The antibody's task here was to hold a mostly helical surface that carries opposite charges in neighboring patches. One stretch is rich in acids and another in lysines and arginines, with a few greasy side chains between them. A binder therefore had to set basic groups against the first patch and acidic groups against the second, while still finding nonpolar surface to cover. The target was the SMc04008-like domain-containing protein from Pseudomonadota, and the binder was an antibody Fv. The structures were predicted, and the verdicts on binding were computed from them; nothing was measured. Residues are numbered sequentially along each chain.

Target sequence: MNKKTEIQSAVFERLINHLQNESSVQNIDLMILAGFCRNCLSKWFQEEADNMGEEIDPDSARELVYGMPYKEWKTLYQKPATQEQLDQMDARKNK

Starting binder, heavy chain then light chain: VH: QVQLVETGGGLVQPGGSLRLSCEASEIDLKAHYMTWVRQAPGKGLEWVSLISRGGRTVLSDSLKGRFTVSRDNSKNTMNLEMNSLRAGDTAVYYCARGMSRNGIIFDVWGQGTTVTVSS VL: AIQLTQSPSSLSASVGDRVTITCQATHDDEPDQNWYQQKPGKAPKLLIYDALRLHTGVPSRFSGSGFGTTFTFTISSLQPEDIATYFCHQYEGNQYIFGPGTKVEIK

Structure prediction before any mutation:
């Protein structure tokens, strides 16, 4: 593994730790702002593992990104989307 | 033009076995997530199985132990082995390919092959 | 395990009408949600992916929206060629689940 790859890995770990500390930010907020969310990162991790012939189950990929089991994170932090958030999601598809 | 063709359907007795094949032209199957989806007469779509680009296989929980999915890269085919068939397995079976990097989005479908399980 | 419902199960509308179909999931696991069209006797066709994105070549009268457990599919002006059954589809964990379908007919 070269230095560039090691740096990218370290930046990824820093990113997910940062998102774990931003527990009040909902996934729909991230989607509105940037078109991806925590679940997107876990799905990308699983997909890249599949491409390399590694088997990572979805729950393990989510636990990596969330820092806890996803079911637990939903109980502690997830809130229902508001109508305003849903309207903002709809407006984003026109970009 | 990209095309998927299913073969191997037919009439089979309950408890019997059947092997379906999905052959691709103009695409390389190993570059895509691939899936089997079935549709019983007059009913909706039911997911059967998936094989990832790296070869990981997933089957619907209700079909585990009876069905097996595999890919033969040398023949550019995906196969579905069906055992212990029941009347409820009567359906049109479609294969479909995933869009690149989004394995859950199926953008190219075959025309289907019919499996009839009847005594 | 995740289950999807669709409402209505069938509908009849006139050419030019706005048609809305709702898909609901039993679990709030993310909007990896798609819509497929199936015309009678034909294979399914992808229309909408990632809840809101039109697949290449799909007419702009089709749209999708939603997040979480509730997703909607809309035909802004129904055309005769839109007679079909429409399926929502969602991925959660290692499960790939289709809704039961909504049959759309012309009055």
């Amino acid at each position: 593994m070269n230095k560039k790859t090691e740096i990218q890995s370290a930046v990824f770990e820093r990113l997910i730790n940062h998102l774990q500390n931003e527990s009040s930010v909902q996934n729909i907020d991230l989607m509105i702002l940037a078109g991806f969310c925590r679940n997107c990162l876990s799905k990308w991790f699983q997909e890249e593992a599949d491409n390399m012939g590694e088997e990572i189950d979805p729950d393990s990929a989510r636990e990596l990104v969330y820092g806890m089991p996803y079911k637990e994170w939903k109980t502690l932090y997830q809130k229902p989307a508001t109508q305003e958030q849903l309207d903002q999601m709809d407006a984003r598809k026109n970009k | 033009q990209v095309q998927l063709v299913e073969t191997g359907g037919g009439l089979v007795q309950p408890g019997g076995s059947l092997r379906l094949s999905c052959e691709a032209s103009e695409i390389d199957l190993k570059a895509h997530y691939m899936t089997w989806v079935r549709q019983a007469p007059g009913k909706g779509l039911e997911w059967v199985s998936l094989i990832s680009r790296g070869g990981r296989t997933v089957l619907s929980d209700s079909l585990k132990g009876r069905f097996t999915v595999s890919r033969d890269n040398s023949k550019n085919t995906m196969n579905l082995e069906m055992n212990s068939l029941r009347a409820g397995d009567t359906a049109v079976y479609y294969c479909a390919r995933g869009m690149s990097r989004n394995g859950i989005i199926f953008d190219v479908w075959g025309q289907g092959t019919t499996v009839t399980v009847s005594s | 395990a995740i289950q999807l419902t669709q409402s209505p199960s069938s509908l009849s509308a006139s050419v030019g009408d706005r048609v809305t179909i709702t898909c609901q999931a039993t679990h709030d696991d993310e909007p990896d949600q798609n819509w497929y069209q199936q015309k009678p006797g034909k294979a399914p066709k992808l229309l909408i992916y990632d809840a809101l994105r039109l697949h290449t070549g799909v007419p702009s009268r089709f749209s999708g929206s939603g997040f979480g457990t509730t997703f909607t599919f809309t035909i802004s002006s129904l055309q005769p060629e839109d007679i079909a059954t429409y399926f929502c589809h969602q991925y959660e964990g290692n499960q790939y689940i289709f809704g039961p379908g909504t049959k759309v007919e012309i009055k």

In the starting model, heavy-chain R56 in CDR-H2 formed a salt bridge with the target's D50. Light-chain D32 in CDR-L1 paired with the target's K43, and light-chain F67, a framework residue, covered the target's N27, I28 and M31. Each candidate below was compared with the working design, meaning the best one so far.

## Candidate 1: heavy-chain loops H2 and H3

The substitutions were heavy-chain S52->T in CDR-H2 plus N102->R, G103->N and I104->Y in CDR-H3. S52 had rested against the target's D50, N102 and G103 had made only slight contact with E47, and I104 had touched nothing steadily. This candidate ranked higher and became the working design. The contacts do not explain why: none of the four new residues held a steady contact, and light-chain Y91 lost its hydrogen bond to the target's Q46.

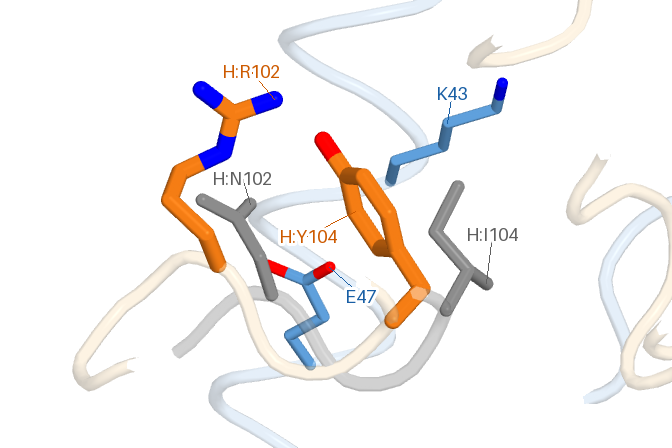
Heavy-chain I104->Y and N102->R near the target's K43 and E47, with the old side chains in gray, the new ones in orange and the target in blue. Each close-up shows one of several predicted models, with close polar atoms joined by dashes; the discussion ignores those that don't recur across predictions.

## Candidate 2: charged residues on both chains

Heavy-chain R53->E, G54->K and R101->K were combined with light-chain D29->E. In the working design, heavy-chain R53 and G54 had no steady partner, R101 (CDR-H3) formed a salt bridge with the target's E48, and light-chain D29 (CDR-L1) formed one with K74. The set was computed to be unfavorable, and the working design stayed. K54 now lay against the target's N51, but K101 and E29 kept only loose contacts, without their salt bridges. Losing both ion pairs may have cost more than K54 gained, though four changes made together cannot be separated.

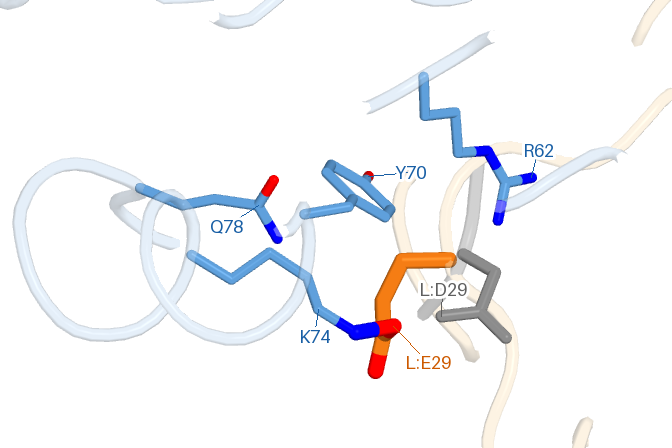
Light-chain D29->E beside the target's R62, Y70, K74 and Q78.

## Candidate 3: heavy-chain T52 and R101

Here heavy-chain T52->R was joined to R101->H. T52 had no steady contact, while R101 still paired with the target's E48. Predicted affinity was essentially unchanged, so neither substitution was kept. R52 settled against the target's D50, and heavy-chain R56 gained a salt bridge with E55, but H101 only grazed E47. New contacts with acids in one loop may have offset the ion pair lost in the other.

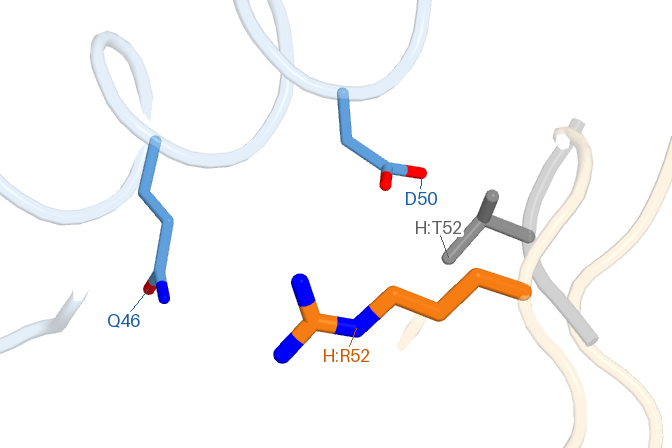
Heavy-chain T52->R near the target's Q46 and D50.

## Candidate 4: light-chain E30

Light-chain E30->M replaced an acid in CDR-L1 with a nonpolar side chain. E30 had hydrogen-bonded to the target's N39. The model placed this candidate level with the working design, which was retained. M30 kept only a light touch on N39, while light-chain N94 in CDR-L3 came to rest on the target's P58. That hydrogen bond apparently contributed little by itself.

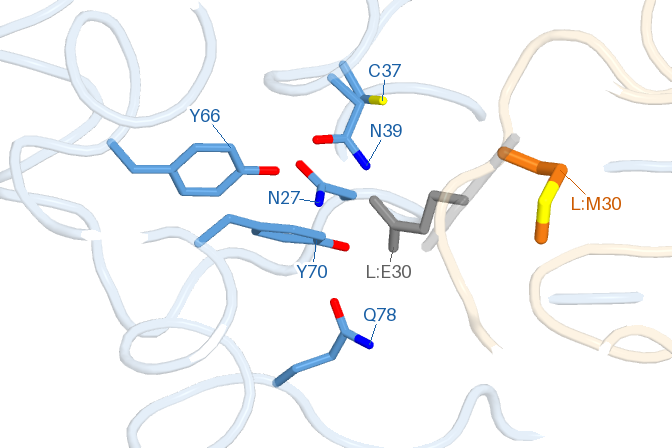
Light-chain E30->M among the target's N27, C37, N39, Y66, Y70 and Q78.

## Candidate 5: heavy-chain N103

A single substitution, heavy-chain N103->L, changed the middle of CDR-H3. N103 had held no steady contact with the target. Predicted affinity rose sharply, and L103 was carried forward. The leucine covered parts of the target's Q46 and E47, and its backbone hydrogen-bonded to E47. Around it, heavy-chain Y33 (CDR-H1) moved against D50, light-chain Y91 regained its hydrogen bond to Q46, and N94 met P58. A compact nonpolar side chain probably suited this spot better than a polar amide.

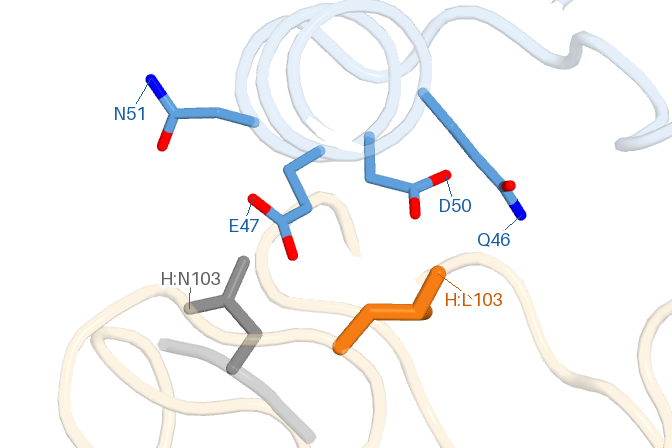
Heavy-chain N103->L over the target's Q46, E47, D50 and N51.

## Candidate 6: light-chain D28

Light-chain D28->N removed a negative charge from CDR-L1 with almost no change in size. D28 had hydrogen-bonded to the target's Q78. The candidate ranked about even with the working design and was not adopted. N28 lost the contact, but the neighboring light-chain D29 moved against the same glutamine, which may be why the loss had so little effect.

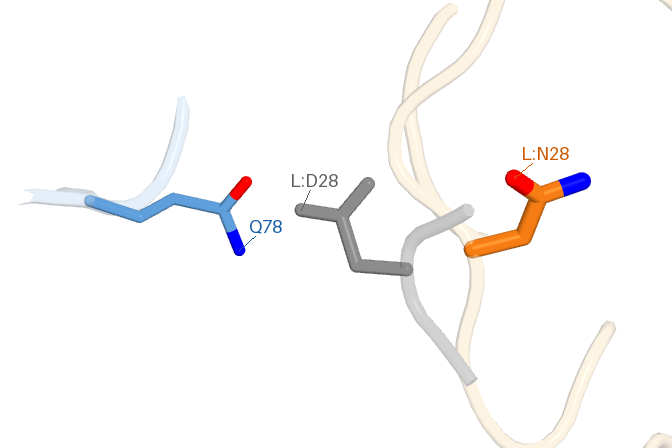
Light-chain D28->N facing the target's Q78.

## Candidate 7: heavy-chain Y104 and light-chain E30

Heavy-chain Y104->E was paired with light-chain E30->N. Y104 had lain against the target's K43, while E30 had contacted N39 and K43 and formed salt bridges with K43 and R62. No clear change in predicted affinity followed, and the working design stood. E104 made its own salt bridge to K43, whereas N30 only brushed N39 and K43, and light-chain N94 lost a hydrogen bond to Q46. The acid added on the heavy chain may have made up for the one removed from the light chain.

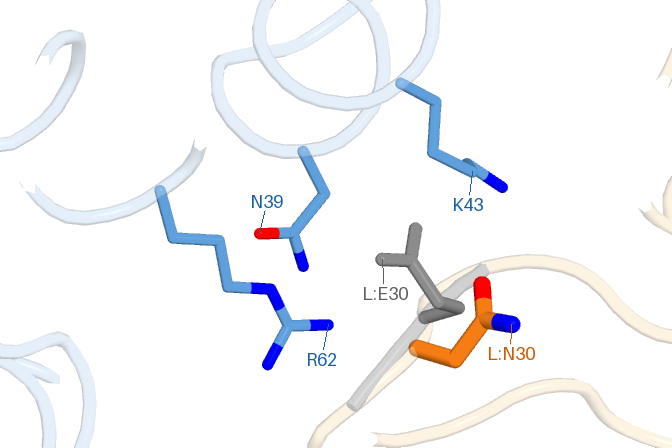
Light-chain E30->N beside the target's N39, K43 and R62.

## Candidate 8: four polar positions

This candidate combined heavy-chain R53->K with light-chain H27->E, D29->E and R53->Q. Heavy-chain R53 now hydrogen-bonded to the backbone of the target's E47 and lay against N51. Light-chain D29 formed a salt bridge with K74 and a backbone hydrogen bond to R62. Light-chain H27 had no steady contact, and light-chain R53 in CDR-L2 sat near the like-charged R92. The result was a tie, and nothing was carried forward. Heavy-chain K53 held N51, now with a hydrogen bond, and E29 bridged both R62 and K74; E27 and Q53 found no steady partner. Charge was conserved at the two positions that made the main contacts, which fits the small effect.

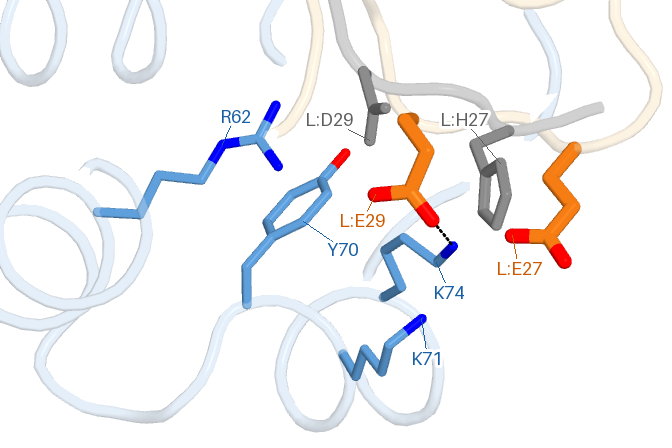
Light-chain D29->E and H27->E near the target's R62, Y70, K71 and K74.

## Candidate 9: two positions on each chain

Heavy-chain R53->K and M99->A were tested with light-chain D29->I and N94->Y. The contacts of heavy-chain R53 and light-chain D29 were as in the previous comparison. M99 in CDR-H3 touched nothing steadily, and N94 hydrogen-bonded to the target's Q46 and rested on P58. The group was expected to hurt binding and was set aside. Y94 added contacts with Q46 and D50, but I29 had none, heavy-chain R56 lost its salt bridge with D50, and light-chain Y91 lost its hydrogen bond to Q46. An uncharged isoleucine cannot pair with K74, a plausible part of the cost, though the blame remains shared.

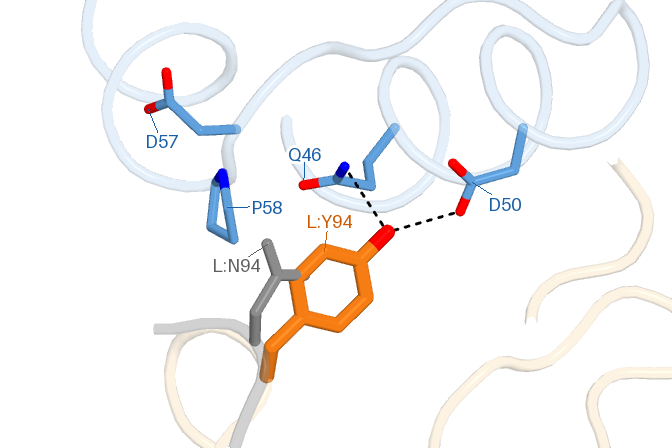
Light-chain N94->Y among the target's Q46, D50, D57 and P58.

## Candidate 10: heavy-chain L103 to tyrosine

Heavy-chain L103->Y tested an aromatic residue at the center of CDR-H3. L103 had covered the target's Q46 and E47 and made a backbone hydrogen bond to E47. Predicted affinity fell steeply, and L103 stayed. Y103 still lay against E47 but lost Q46 and the backbone bond. Heavy-chain R53 gained a salt bridge with D50, but R56 lost its own, T52 left D50, and light-chain Y91 lost Q46. The larger ring may have been too bulky for a space that leucine filled.

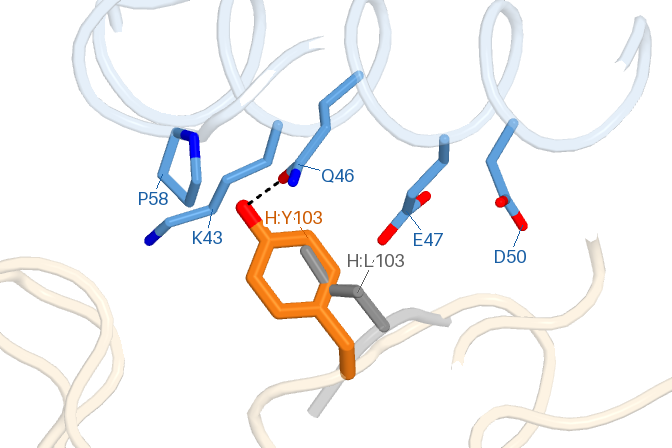
Heavy-chain L103->Y near the target's K43, Q46, E47, D50 and P58.

## Candidate 11: heavy-chain R102

Heavy-chain R102->H, also in CDR-H3, replaced a residue that formed a salt bridge with the target's E47. The substitution was computed to be neutral, so R102 remained. H102 only skimmed E47, but light-chain D28 gained salt bridges with R62 and K74. Those new ion pairs may have balanced the lost one.

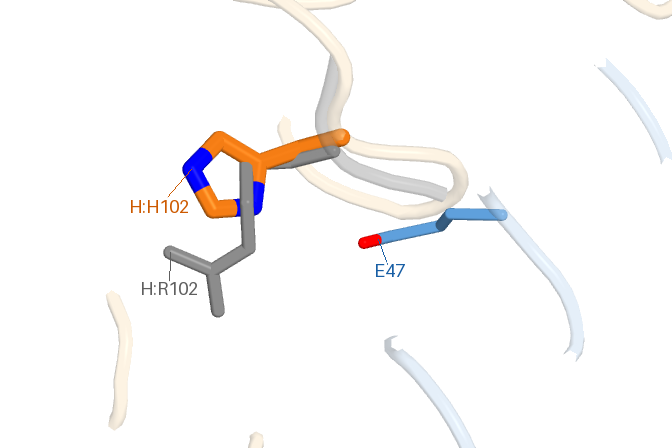
Heavy-chain R102->H facing the target's E47.

## Candidate 12: light-chain Y91

Light-chain Y91->K exchanged an aromatic residue in CDR-L3 for a charged one. Y91 had rested on the target's K43 and hydrogen-bonded to Q46. The candidate ranked lower, and Y91 was retained. K91 kept the bond to Q46 but lost its contact with K43, and light-chain N94 lost its own bond to Q46. Placing a lysine near a lysine probably brought like charges together, outweighing a new salt bridge between light-chain D28 and K74.

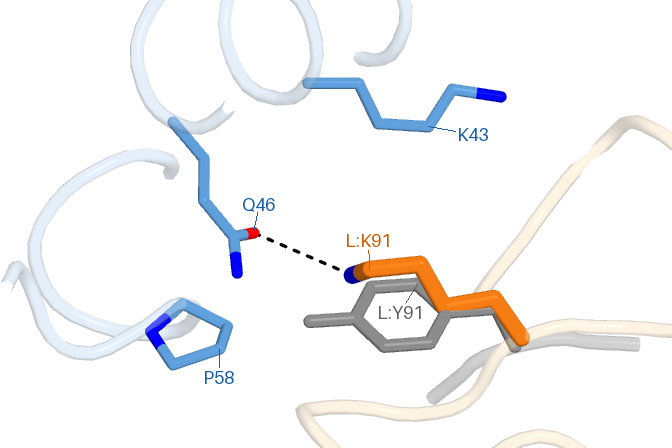
Light-chain Y91->K near the target's K43, Q46 and P58.

## Candidate 13: light-chain D28 and D32

Light-chain D28->S was combined with D32->E, both in CDR-L1. D28 had hydrogen-bonded to the target's Q78, and D32 had formed a salt bridge with K43. Predicted affinity held steady, and the working design was kept. S28 lost its partner, while E32 preserved the salt bridge and also lay along K43. Keeping the acid at position 32 may explain the small effect.

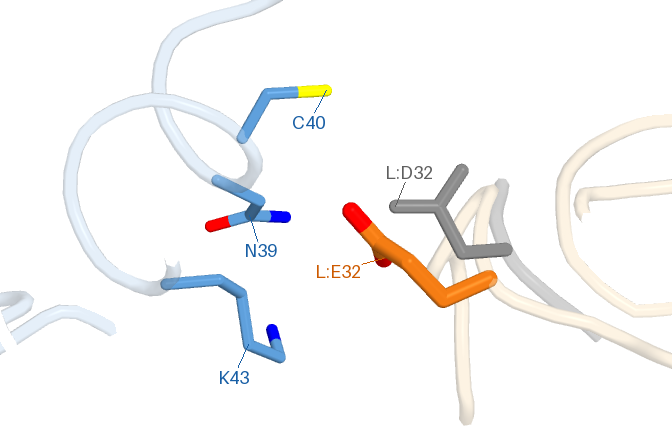
Light-chain D32->E beside the target's N39, C40 and K43.

## Candidate 14: heavy-chain R53 and light-chain E30

Heavy-chain R53->K was paired with light-chain E30->D. R53 had hydrogen-bonded to the backbone of the target's E47 and lain against N51; E30 had touched N39 and K43 and formed salt bridges with K43 and R62. The pair was computed to be favorable and became the working design. K53 hydrogen-bonded to N51, and D30 kept both salt bridges. Light-chain D28 also gained a salt bridge with K74 and contact with Y70, although N94 lost its bond to Q46. Both substitutions conserved charge while changing side-chain size, perhaps allowing a better fit; their separate shares are unknown.

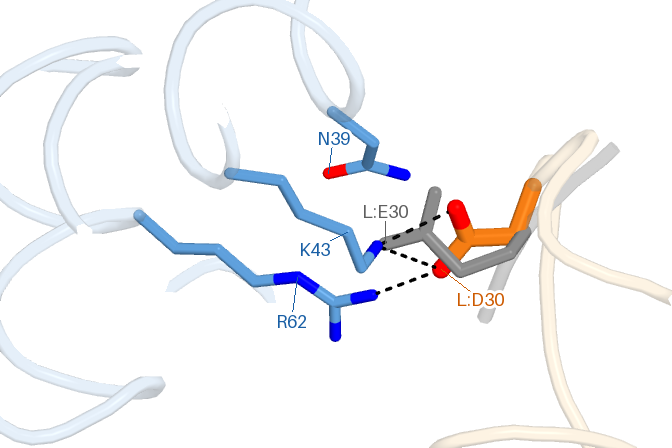
Light-chain E30->D facing the target's N39, K43 and R62.

## Candidate 15: heavy-chain D28 and L103, light-chain D29 and N94

Heavy-chain D28->T and L103->N were joined to light-chain D29->T and N94->Y. Heavy-chain D28 in CDR-H1 had no steady contact, and L103 covered the target's Q46 and E47. Light-chain D29 touched N27 and Q78 and made backbone hydrogen bonds to N39 and Y70, while N94 rested on P58. This candidate ranked far lower and was dropped. N103 and T29 kept only faint contacts, and heavy-chain T52, K53 and R56 lost theirs with D50 and N51. Y94 gained a bond to Q46, which evidently did not compensate. Losing the nonpolar leucine may have contributed, but the set cannot be divided.

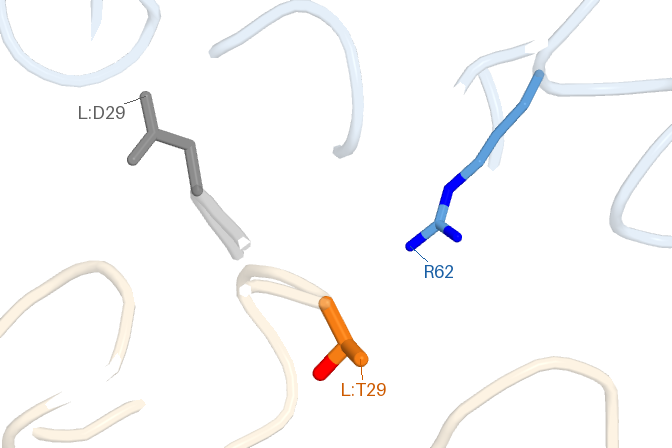
Light-chain D29->T near the target's R62, with the old binder laid onto the new pose.

## Candidate 16: light-chain P31 and L52

Light-chain P31->H in CDR-L1 was tested with L52->I in CDR-L2. P31 had touched the target's M31 and C40, and L52 had covered M89 and K93. Together they were expected to hurt, and neither was adopted. H31 kept M31 but lost C40, I52 exchanged M89 for R92, and light-chain D28 lost its salt bridge with K74. Reduced nonpolar contact is a likely contributor.

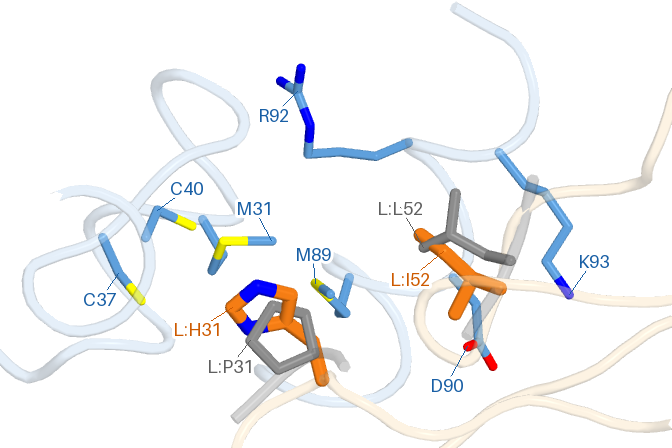
Light-chain L52->I and P31->H among the target's M31, C37, C40, M89, D90, R92 and K93.

## Candidate 17: heavy-chain L103 to asparagine

Heavy-chain L103->N was made alone. L103 still covered the target's Q46 and E47, with its backbone bonded to E47. Predicted affinity fell, and leucine remained. N103 hydrogen-bonded to E47 but lost contact with Q46, while heavy-chain Y33 left D50 and K53 left N51. One polar bond probably did not replace the leucine's nonpolar coverage.

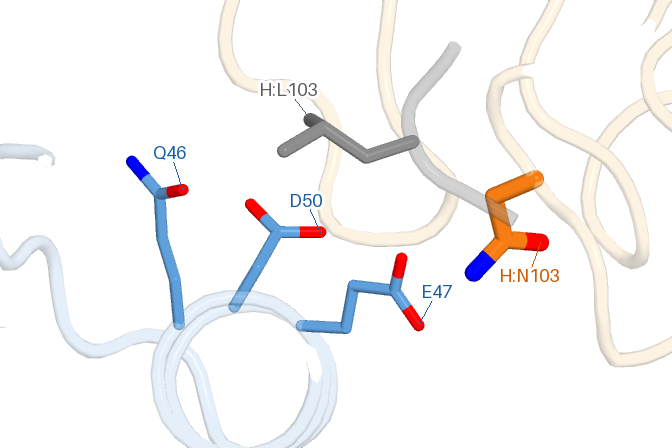
Heavy-chain L103->N near the target's Q46, E47 and D50.

## The final design and what this target wanted

The best design overall was candidate 14, which ranked far higher than the starting binder.

Final binder, heavy chain then light chain: VH: QVQLVETGGGLVQPGGSLRLSCEASEIDLKAHYMTWVRQAPGKGLEWVSLITKGGRTVLSDSLKGRFTVSRDNSKNTMNLEMNSLRAGDTAVYYCARGMSRRLYIFDVWGQGTTVTVSS VL: AIQLTQSPSSLSASVGDRVTITCQATHDDDPDQNWYQQKPGKAPKLLIYDALRLHTGVPSRFSGSGFGTTFTFTISSLQPEDIATYFCHQYEGNQYIFGPGTKVEIK

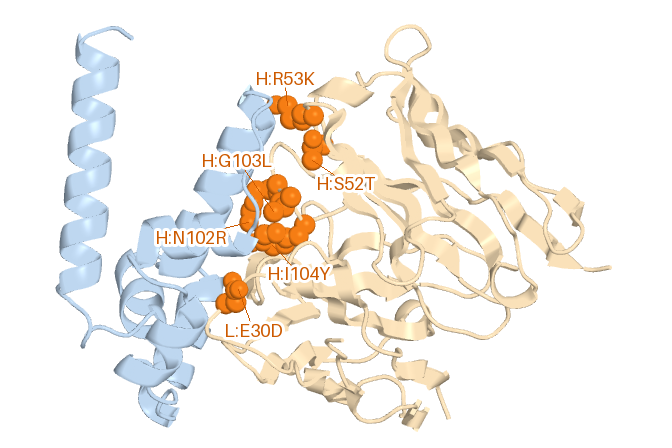
The whole final complex, with the target in pale blue, the binder in pale orange and the side chains that differ from the start as orange spheres.

The clearest lesson concerned heavy-chain 103. The predictions favored leucine against the target's Q46 and E47; asparagine and tyrosine each ranked lower when tested alone. Around it, the final model set basic heavy-chain residues against the acidic patch: R56 on D50, R101 on E48 and R102 on E47. R102 tolerated histidine, however, and R101 was changed only in combinations, so neither arginine was shown to be essential. At heavy-chain 53, lysine appeared in the final design, but its own contribution was never isolated.

On the light chain, the predictions favored acids facing K43, R62 and K74, with room for variation. D28 could become asparagine without a clear effect, and position 30 tolerated methionine in an earlier working design. Keeping an acid at position 29 looked prudent, since the sets containing isoleucine or threonine there ranked lower, but other changes accompanied both. Y91 was better supported: the aromatic residue was preferred to lysine beside K43. P31 and L52 seemed worth keeping as nonpolar contacts, though they were tested only together.

For a new binder, the predictions favor a compact nonpolar residue at the center of CDR-H3, basic groups toward the acidic patch and acidic groups toward the basic one. They advise against a bulky ring or a polar amide at heavy-chain 103, and against a positive charge at light-chain 91.